The target was a bacterial PIN domain-containing protein: MLLLDTCTLLWLVLDQDKLSARAKEAIQKNRASLFVSGISGFEVALLVKKGQLQLPISPNLWMQNCLRLHGLGEIPISIEVASQSVFLKEIHKDPADRFIIATAIANKLSILTPDKKIAEYSHVKVIW

The starting binder was a nanobody (VHH), numbered here sequentially along its chain: EVQLVESGGGLVQAGGSLRLSCVASGINTSKRYQAWYRQPPGNERDWVATILGDRTLYADSVKGRFTVSRDNAKNTLYLQMNSLEPEDTATYYCWDQKAQIWGQGTLVTVSS

The site combined a helical surface of the target, including Val13, Trp62, Asn65, Arg68, Leu69 and His70, with a loop running from Leu53 to Ile57. The binder's CDR1 and CDR2 gathered around target Leu69, while CDR3 and framework aromatics met the loop. All structures and binding outcomes were computed by a prediction model, and none was measured. Each design was made from the best one so far, called the baseline, and compared with it.

## Design 1: Tyr33Arg and Trp95Phe

Binder Tyr33 lay against target Val13 and Leu69, and binder Trp95 covered target Gln54, Leu55 and Pro56. After Tyr33Arg and Trp95Phe, predicted binding deteriorated sharply. The variant could not be placed reliably on the target. A charge beside hydrophobic residues and a smaller ring over the loop were both plausible causes.

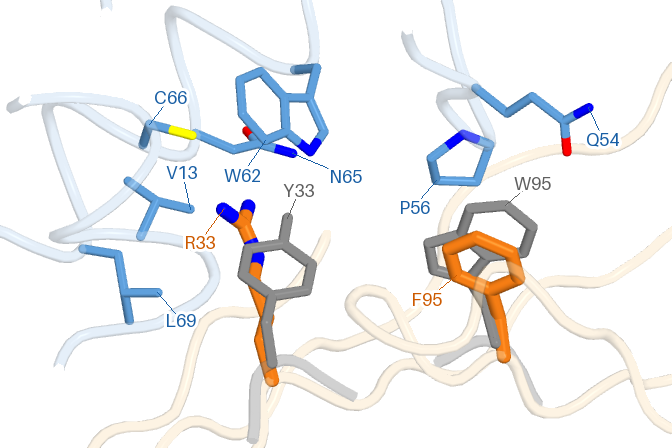
Tyr33Arg and Trp95Phe near target Val13, Pro56 and Leu69, with old side chains in gray, new ones in orange and target residues in blue. In every panel, a dashed line is a polar contact in that particular model; the discussion ignores those that don't recur across predictions.

## Design 2: Leu57Ile

Binder Leu57 rested on target Asn65 and Arg68. The Leu57Ile variant was predicted to bind more tightly and became the baseline. Isoleucine kept those contacts and also reached target Leu69, while the backbone of binder Tyr58 gained a hydrogen bond to target Arg68. Branching closer to the backbone probably fitted this helix better.

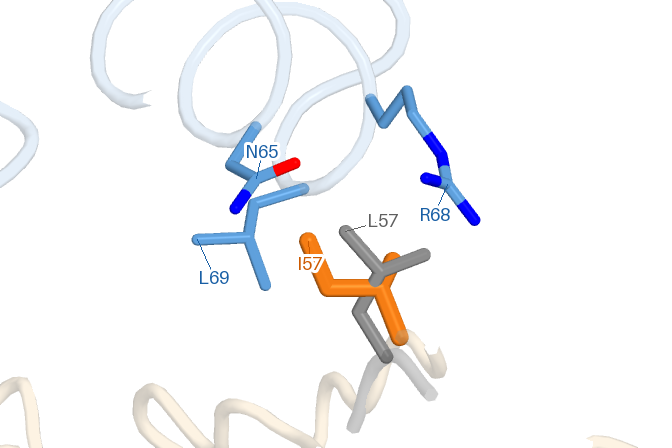
Leu57Ile beside target Asn65, Arg68 and Leu69.

## Design 3: Arg55Gln

Binder Arg55 lay along target Leu69 and hydrogen-bonded to its backbone. With Arg55Gln, computed affinity fell steeply. Glutamine only grazed Leu69, and the hydrogen bond was gone. Its shorter, polar side chain probably covered the leucine less well than arginine's long stem.

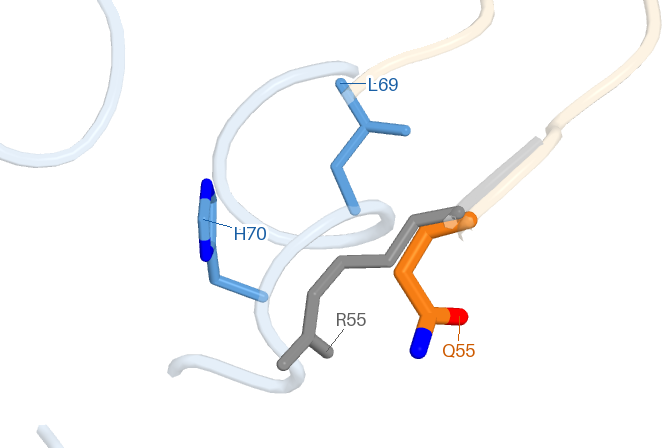
Arg55Gln near target Leu69 and His70.

## Design 4: Arg32Asn and Leu52His

Binder Arg32 had no persistent target contact, whereas binder Leu52 touched target Val13, Leu69 and His70. The predicted outcome of Arg32Asn with Leu52His was a gain, and both entered the baseline. Asn32 also stayed clear of the target, while His52 preserved the packing and added a hydrogen bond to target His70. That bond offered a likely explanation, although neither substitution was tested alone.

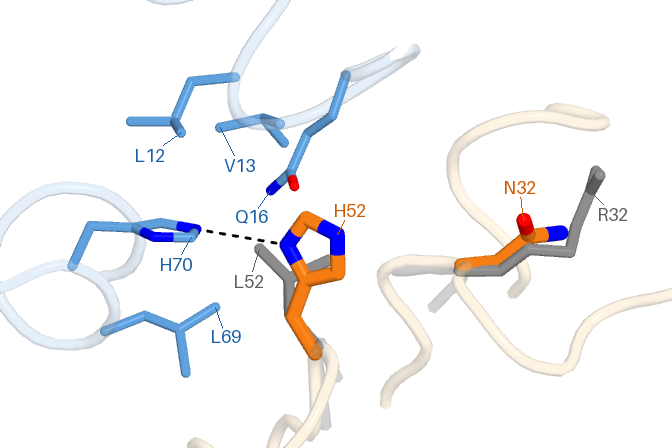
Leu52His and Arg32Asn, with target Val13, Gln16, Leu69 and His70.

## Design 5: Tyr33Ser and Arg55Tyr

Binder Tyr33 contacted target Val13 and Leu69, and binder Arg55 touched Leu69 close to the like-charged target Arg31. Given Tyr33Ser and Arg55Tyr, the variant was expected to fall far short of the baseline. No dependable binding arrangement emerged. Changing two side chains around Leu69 at once may have undermined the packing there.

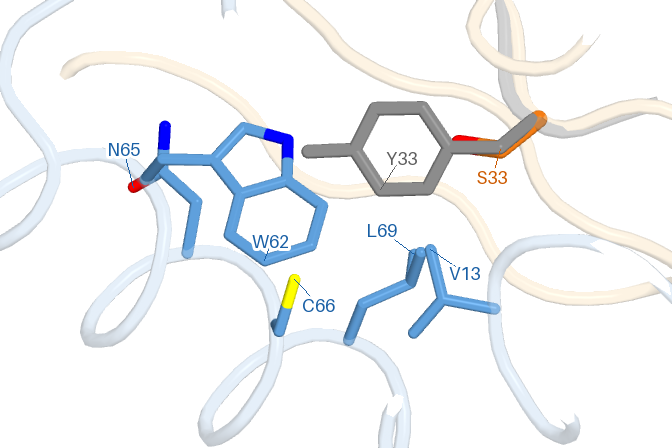
Tyr33Ser near target Val13, Trp62 and Leu69, with the variant laid onto the baseline's pose.

## Design 6: Thr50Tyr and Gly53Gln

Binder Thr50 sat against target Leu69, and binder Gly53 made no lasting contact. With Thr50Tyr and Gly53Gln, modelled affinity declined greatly. Tyr50 left Leu69 and merely brushed target Pro56 and Trp62. Gln53 skimmed target Gln16, which binder His52 now touched. The ring may have lacked room in these surroundings, or CDR2 may have needed glycine's flexibility.

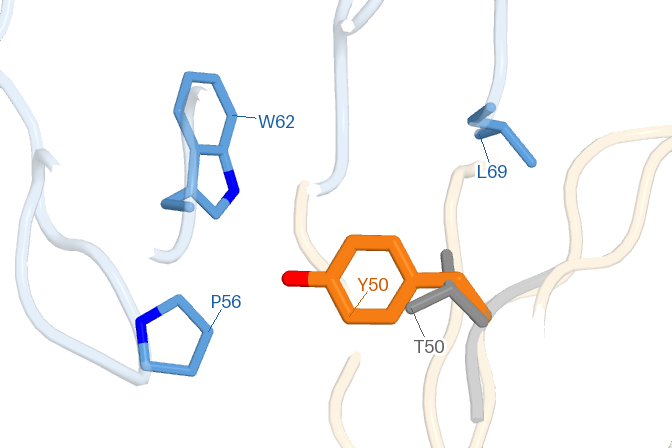
Thr50Tyr with target Pro56, Trp62 and Leu69.

## Design 7: Ile57Ser

Binder Ile57 spanned target Asn65, Arg68 and Leu69. After Ile57Ser, predicted binding deteriorated severely. Serine retained only a faint contact with Leu69, and a new salt bridge from binder Asp60 to target Arg68 did not compensate. The position appeared to need nonpolar bulk against the helix.

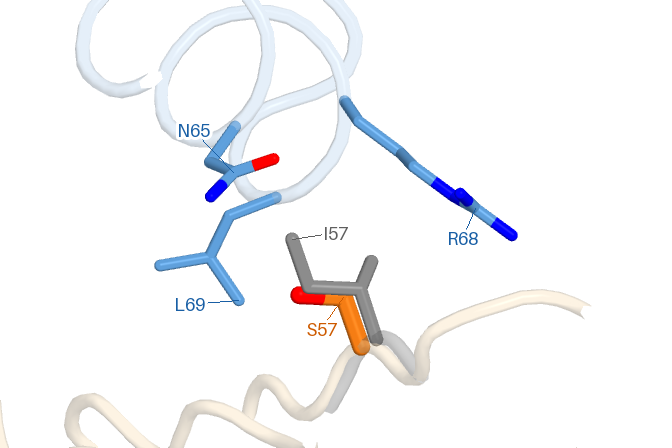
Ile57Ser beside target Asn65, Arg68 and Leu69.

## Design 8: Thr56Phe and Gln100Met

Binder Thr56 hardly reached target Leu69, while binder Gln100 leaned on target Gln54 and hydrogen-bonded to its backbone. The variant with Thr56Phe and Gln100Met was predicted to bind about as tightly as the baseline, which was retained. Phe56 remained peripheral. Met100 lost the hydrogen bond but packed against target Leu53 and Gln54, perhaps an even exchange.

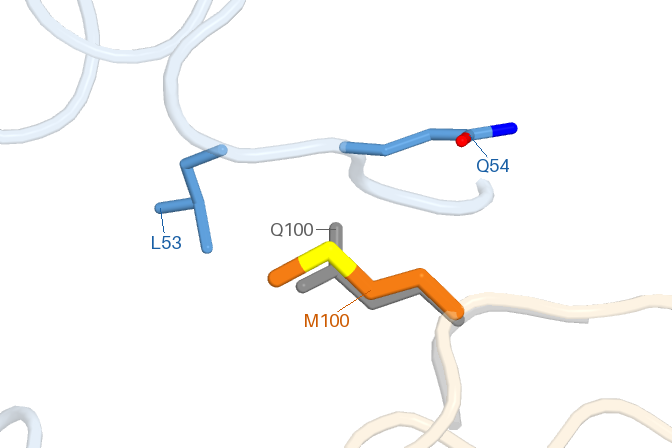
Gln100Met beside target Leu53 and Gln54.

## Design 9: Trp95Tyr

Binder Trp95 lay across target Gln54, Leu55 and Pro56. For Trp95Tyr, computed affinity fell. Tyrosine formed a hydrogen bond to the Gln54 backbone, but its packing was confined to Pro56. Tryptophan's broad double ring was apparently worth more on this loop than the added polar contact.

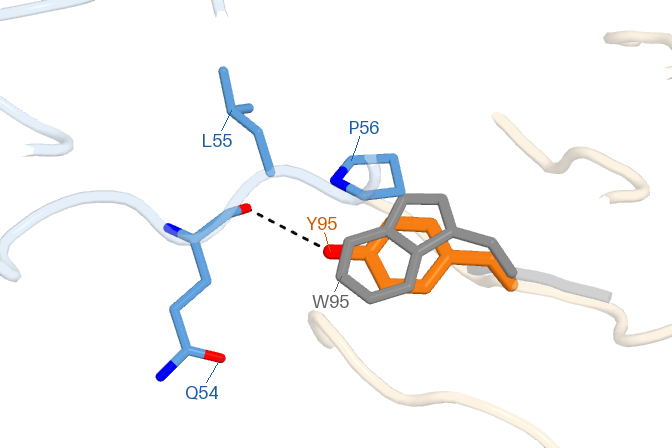
Trp95Tyr against target Gln54, Leu55 and Pro56.

## Design 10: Tyr33Ser and Thr50Glu

Binder Tyr33 and Thr50 both bore on target Leu69, with Tyr33 also meeting Val13. The predicted outcome of Tyr33Ser with Thr50Glu was a large loss. Ser33 scarcely reached either residue, and Glu50 put a charge against Leu69. Binder His52 and Lys98 gained packing on target Gln16 and Asp15, respectively, but binder Trp95 and Gln97 lost contacts with target Gln54, and Gln97 left target Leu14. Poor packing near Leu69 may therefore have unsettled CDR3 as well.

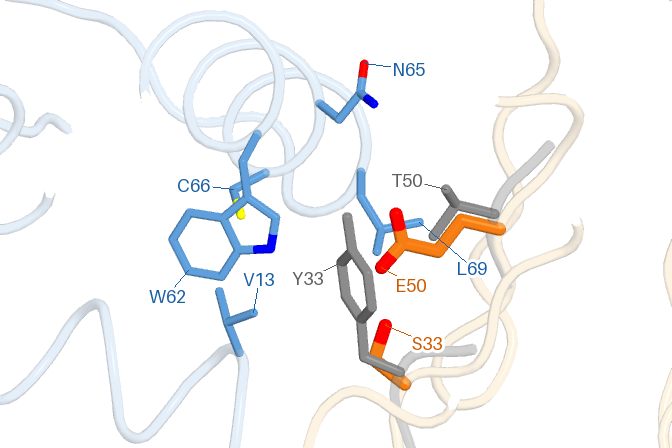
Tyr33Ser and Thr50Glu near target Val13, Trp62 and Leu69.

## Design 11: His52Thr and Ile57Leu

Binder His52 touched target Val13, Leu69 and His70, hydrogen-bonding to the last, and binder Ile57 contacted target Asn65, Arg68 and Leu69. Given His52Thr and Ile57Leu, the variant was expected to bind far less well than the baseline. Thr52 hydrogen-bonded to the Val13 backbone but lost His70. Leu57 reached the same residues as isoleucine, and binder Tyr33 gained contact with target Trp62, yet the bond from binder Tyr58 to target Arg68 disappeared. Both lost interactions probably contributed.

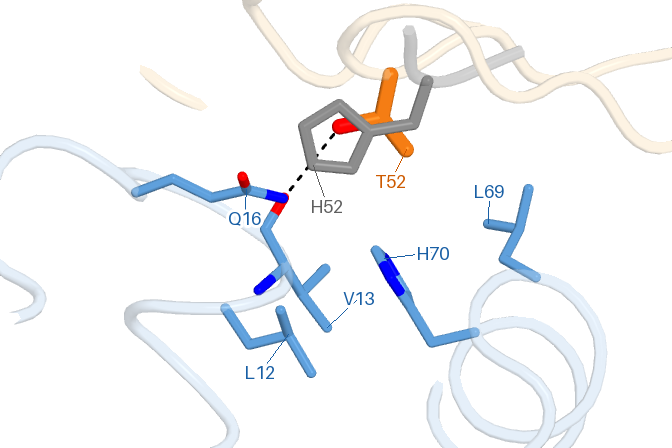
His52Thr near target Val13, Leu69 and His70.

## Design 12: Arg55Met and Thr56Ser

Binder Arg55 packed against target Leu69 near target Arg31, and binder Thr56 just brushed Leu69. With Arg55Met and Thr56Ser, modelled affinity held steady, and the baseline was unchanged. Met55 contacted target Leu69 and His70 without the charge repulsion, while Ser56 remained marginal. Position 55 evidently did not require a positive charge, and nonpolar packing seemed an adequate substitute.

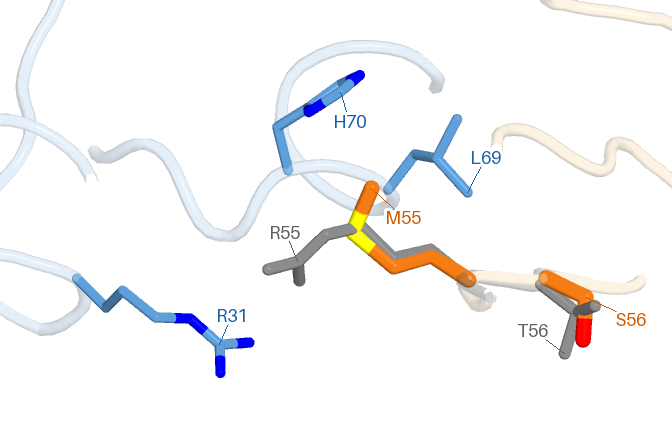
Arg55Met and Thr56Ser near target Arg31, Leu69 and His70.

## Design 13: His52Ser and Ile57Leu

Binder His52 bridged target Val13, Leu69 and His70, while binder Ile57 lay on the helix at target Asn65, Arg68 and Leu69. After His52Ser and Ile57Leu, predicted binding deteriorated. Leu57 kept those neighbors, but Ser52 made only a glancing contact with Leu69. Losing the histidine's packing and hydrogen bond was a likely cost, though the contacts did not explain why this pair fared less badly than design 11.

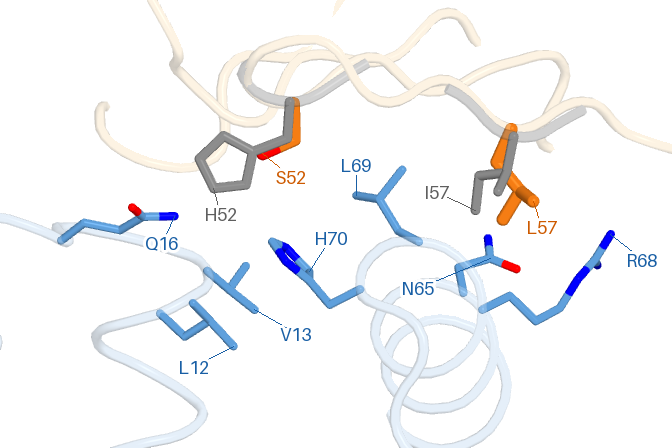
His52Ser and Ile57Leu with target Val13, Asn65, Arg68, Leu69 and His70.

## Design 14: Tyr33Val and Tyr58Leu

Binder Tyr33 rested on target Val13 and Leu69, and binder Tyr58 hydrogen-bonded through its backbone to target Arg68. The variant with Tyr33Val and Tyr58Leu was predicted to bind about as tightly as the baseline and was not carried forward. These interactions all survived, and binder His52 added contact with target Gln16. Valine apparently supplied enough packing without a ring, and a backbone bond need not depend on the side chain.

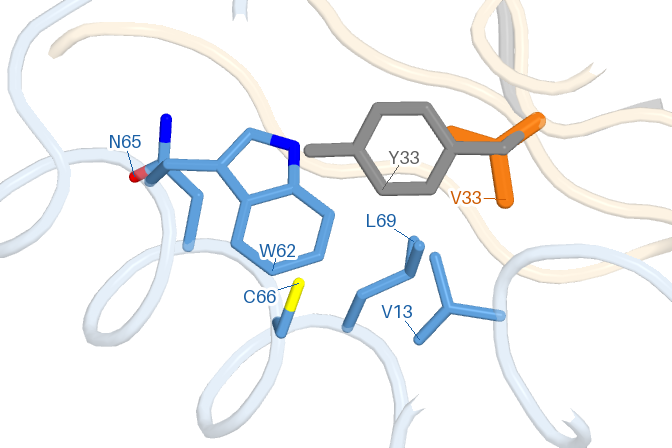
Tyr33Val near target Val13, Trp62 and Leu69.

## Design 15: Arg55Gln and Trp95Thr

Binder Arg55 met target Leu69 near Arg31, and binder Trp95 covered target Gln54, Leu55 and Pro56. For Arg55Gln with Trp95Thr, computed affinity dropped far below the baseline. Gln55 still touched Leu69, but Thr95 reached only Pro56, and binder Gln100 lost its packing on target Gln54. Since Arg55Gln alone had been damaging earlier, the reduced coverage of the loop was probably only part of the cause.

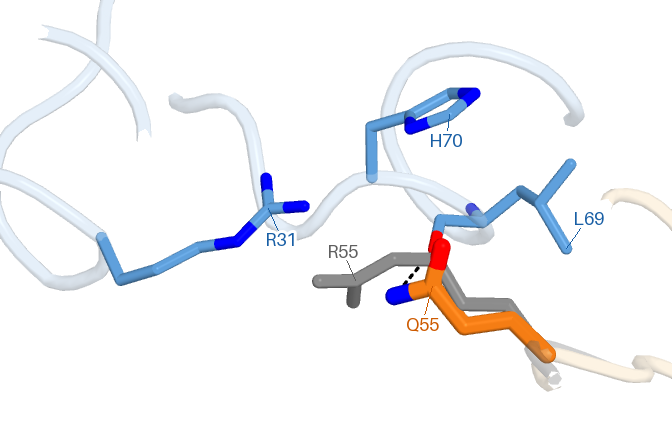
Arg55Gln near target Arg31, Leu69 and His70.

## Design 16: Thr50Tyr and Ile57Leu

Binder Thr50 and Ile57 both touched target Leu69, and Ile57 also met target Asn65 and Arg68. The predicted outcome of Thr50Tyr with Ile57Leu was a heavy loss. Tyr50 packed against target Asn65 and hydrogen-bonded to it, but binder positions 50, 52 and 57 all lost Leu69. The bond from binder Tyr58 to target Arg68 also vanished. CDR2 had apparently shifted away from its main hydrophobic partner.

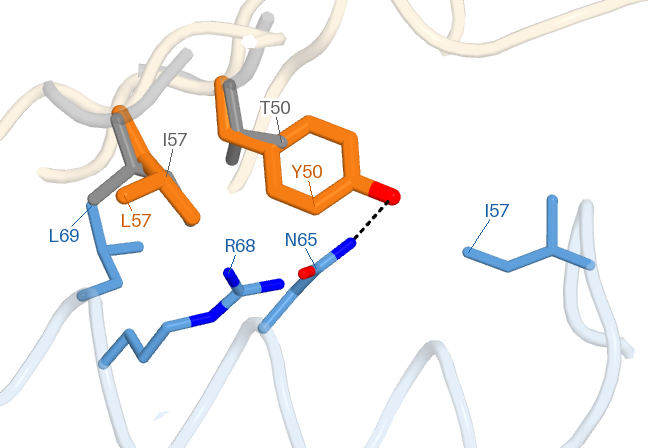
Thr50Tyr and Ile57Leu with target Ile57, Asn65, Arg68 and Leu69.

## Design 17: Tyr33Gln and Thr50Tyr

Binder Tyr33 contacted target Val13 and Leu69, with binder Thr50 also on Leu69. Given Tyr33Gln and Thr50Tyr, the variant was expected to surpass the baseline, and it became the new one. Gln33 kept Leu69 and hydrogen-bonded to target His70, while Tyr50 covered target Asn65 and Leu69. Binder His52 lost Leu69, but binder Trp47 and Lys98 gained packing on target Leu61 and Asp15, respectively.

Both earlier Thr50Tyr designs had retained Tyr33, so the slimmer glutamine may have made room for the new ring. Each had also carried another substitution, however, which left that explanation uncertain.

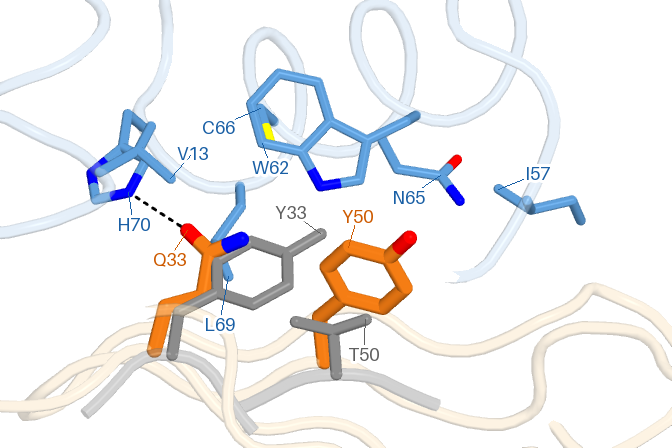
Tyr33Gln and Thr50Tyr with target Val13, Asn65, Leu69 and His70.

## Design 18: Arg55Lys and Thr56Ser

Binder Arg55 now lay against target Leu69 and His70, still near Arg31, and binder Thr56 grazed Leu69. With Arg55Lys and Thr56Ser, modelled affinity declined steeply. Lys55 kept Leu69 and the nearby like charge but lost His70, while Ser56 stayed peripheral. Binder His52 regained Leu69, but binder Gln33 lost its hydrogen bond to target His70. The weakened hold on that histidine probably mattered.

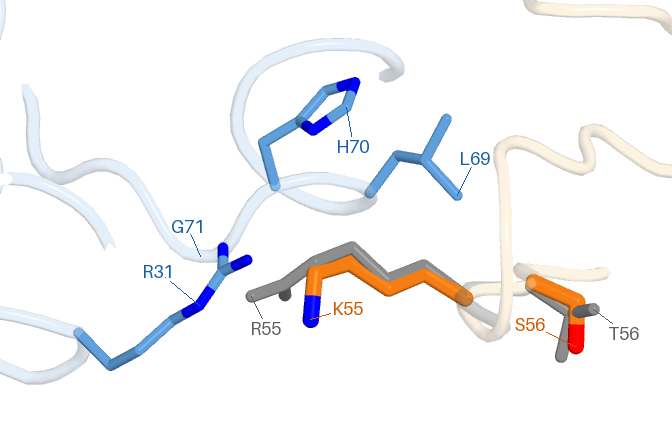
Arg55Lys and Thr56Ser near target Arg31, Leu69 and His70.

## Design 19: Arg55Lys

Binder Arg55, in contact with target Leu69 and His70, was here changed alone. After Arg55Lys, predicted binding deteriorated, though less than in design 18. Lysine again missed His70 and stayed near target Arg31. It seemed to retain arginine's electrostatic cost without the packing of its broad, flat tip. The comparison also suggested that Thr56Ser had added to the previous loss.

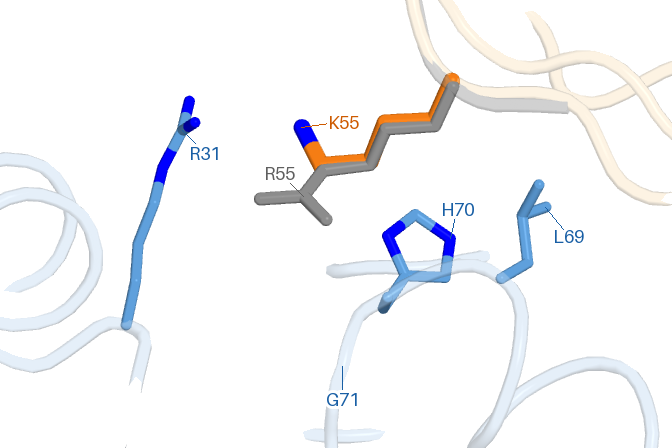
Arg55Lys near target Arg31, Leu69 and His70.

## The resulting binder

The best overall was design 17, which carried Arg32Asn, Tyr33Gln, Thr50Tyr, Leu52His and Leu57Ile: EVQLVESGGGLVQAGGSLRLSCVASGINTSKNQQAWYRQPPGNERDWVAYIHGDRTIYADSVKGRFTVSRDNAKNTLYLQMNSLEPEDTATYYCWDQKAQIWGQGTLVTVSS

It was predicted to bind far better than the starting nanobody, and its interface was modelled with confidence.

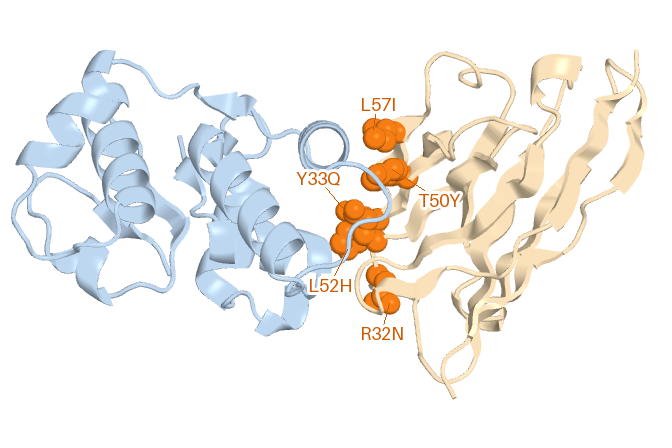
The final complex, with the target in pale blue, the binder in pale orange and side chains that differ from the start as orange spheres.

The predictions favored close packing around target Leu69 together with hydrogen bonds to target His70. On the binder, this meant branched, nonpolar isoleucine at 57, histidine at 52, and glutamine at 33 paired with tyrosine at 50. Position 55 suited arginine, and methionine was tolerated in an earlier baseline. Positions 56, 58 and 100 accepted some variation, with 58 contributing through its backbone.

Over the target's loop, the predictions favored a broad tryptophan at binder position 95. Binder Tyr37 and Trp102 also packed on target Pro56, binder Gln97 hydrogen-bonded to target Gln54 and Trp62, and binder Lys31 and Lys98 formed salt bridges with target Asp17 and Asp15, respectively. These supporting residues were never varied, so their importance remained untested.

The predictions argued against serine at binder position 57, glutamine or lysine at 55, and smaller side chains at 95. Combinations with serine or arginine at 33, small polar residues at 52, or tyrosine at both 33 and 50 also fared poorly. In these models, a new hydrogen bond or salt bridge seldom repaid lost packing on target Leu69 or the loop around Pro56.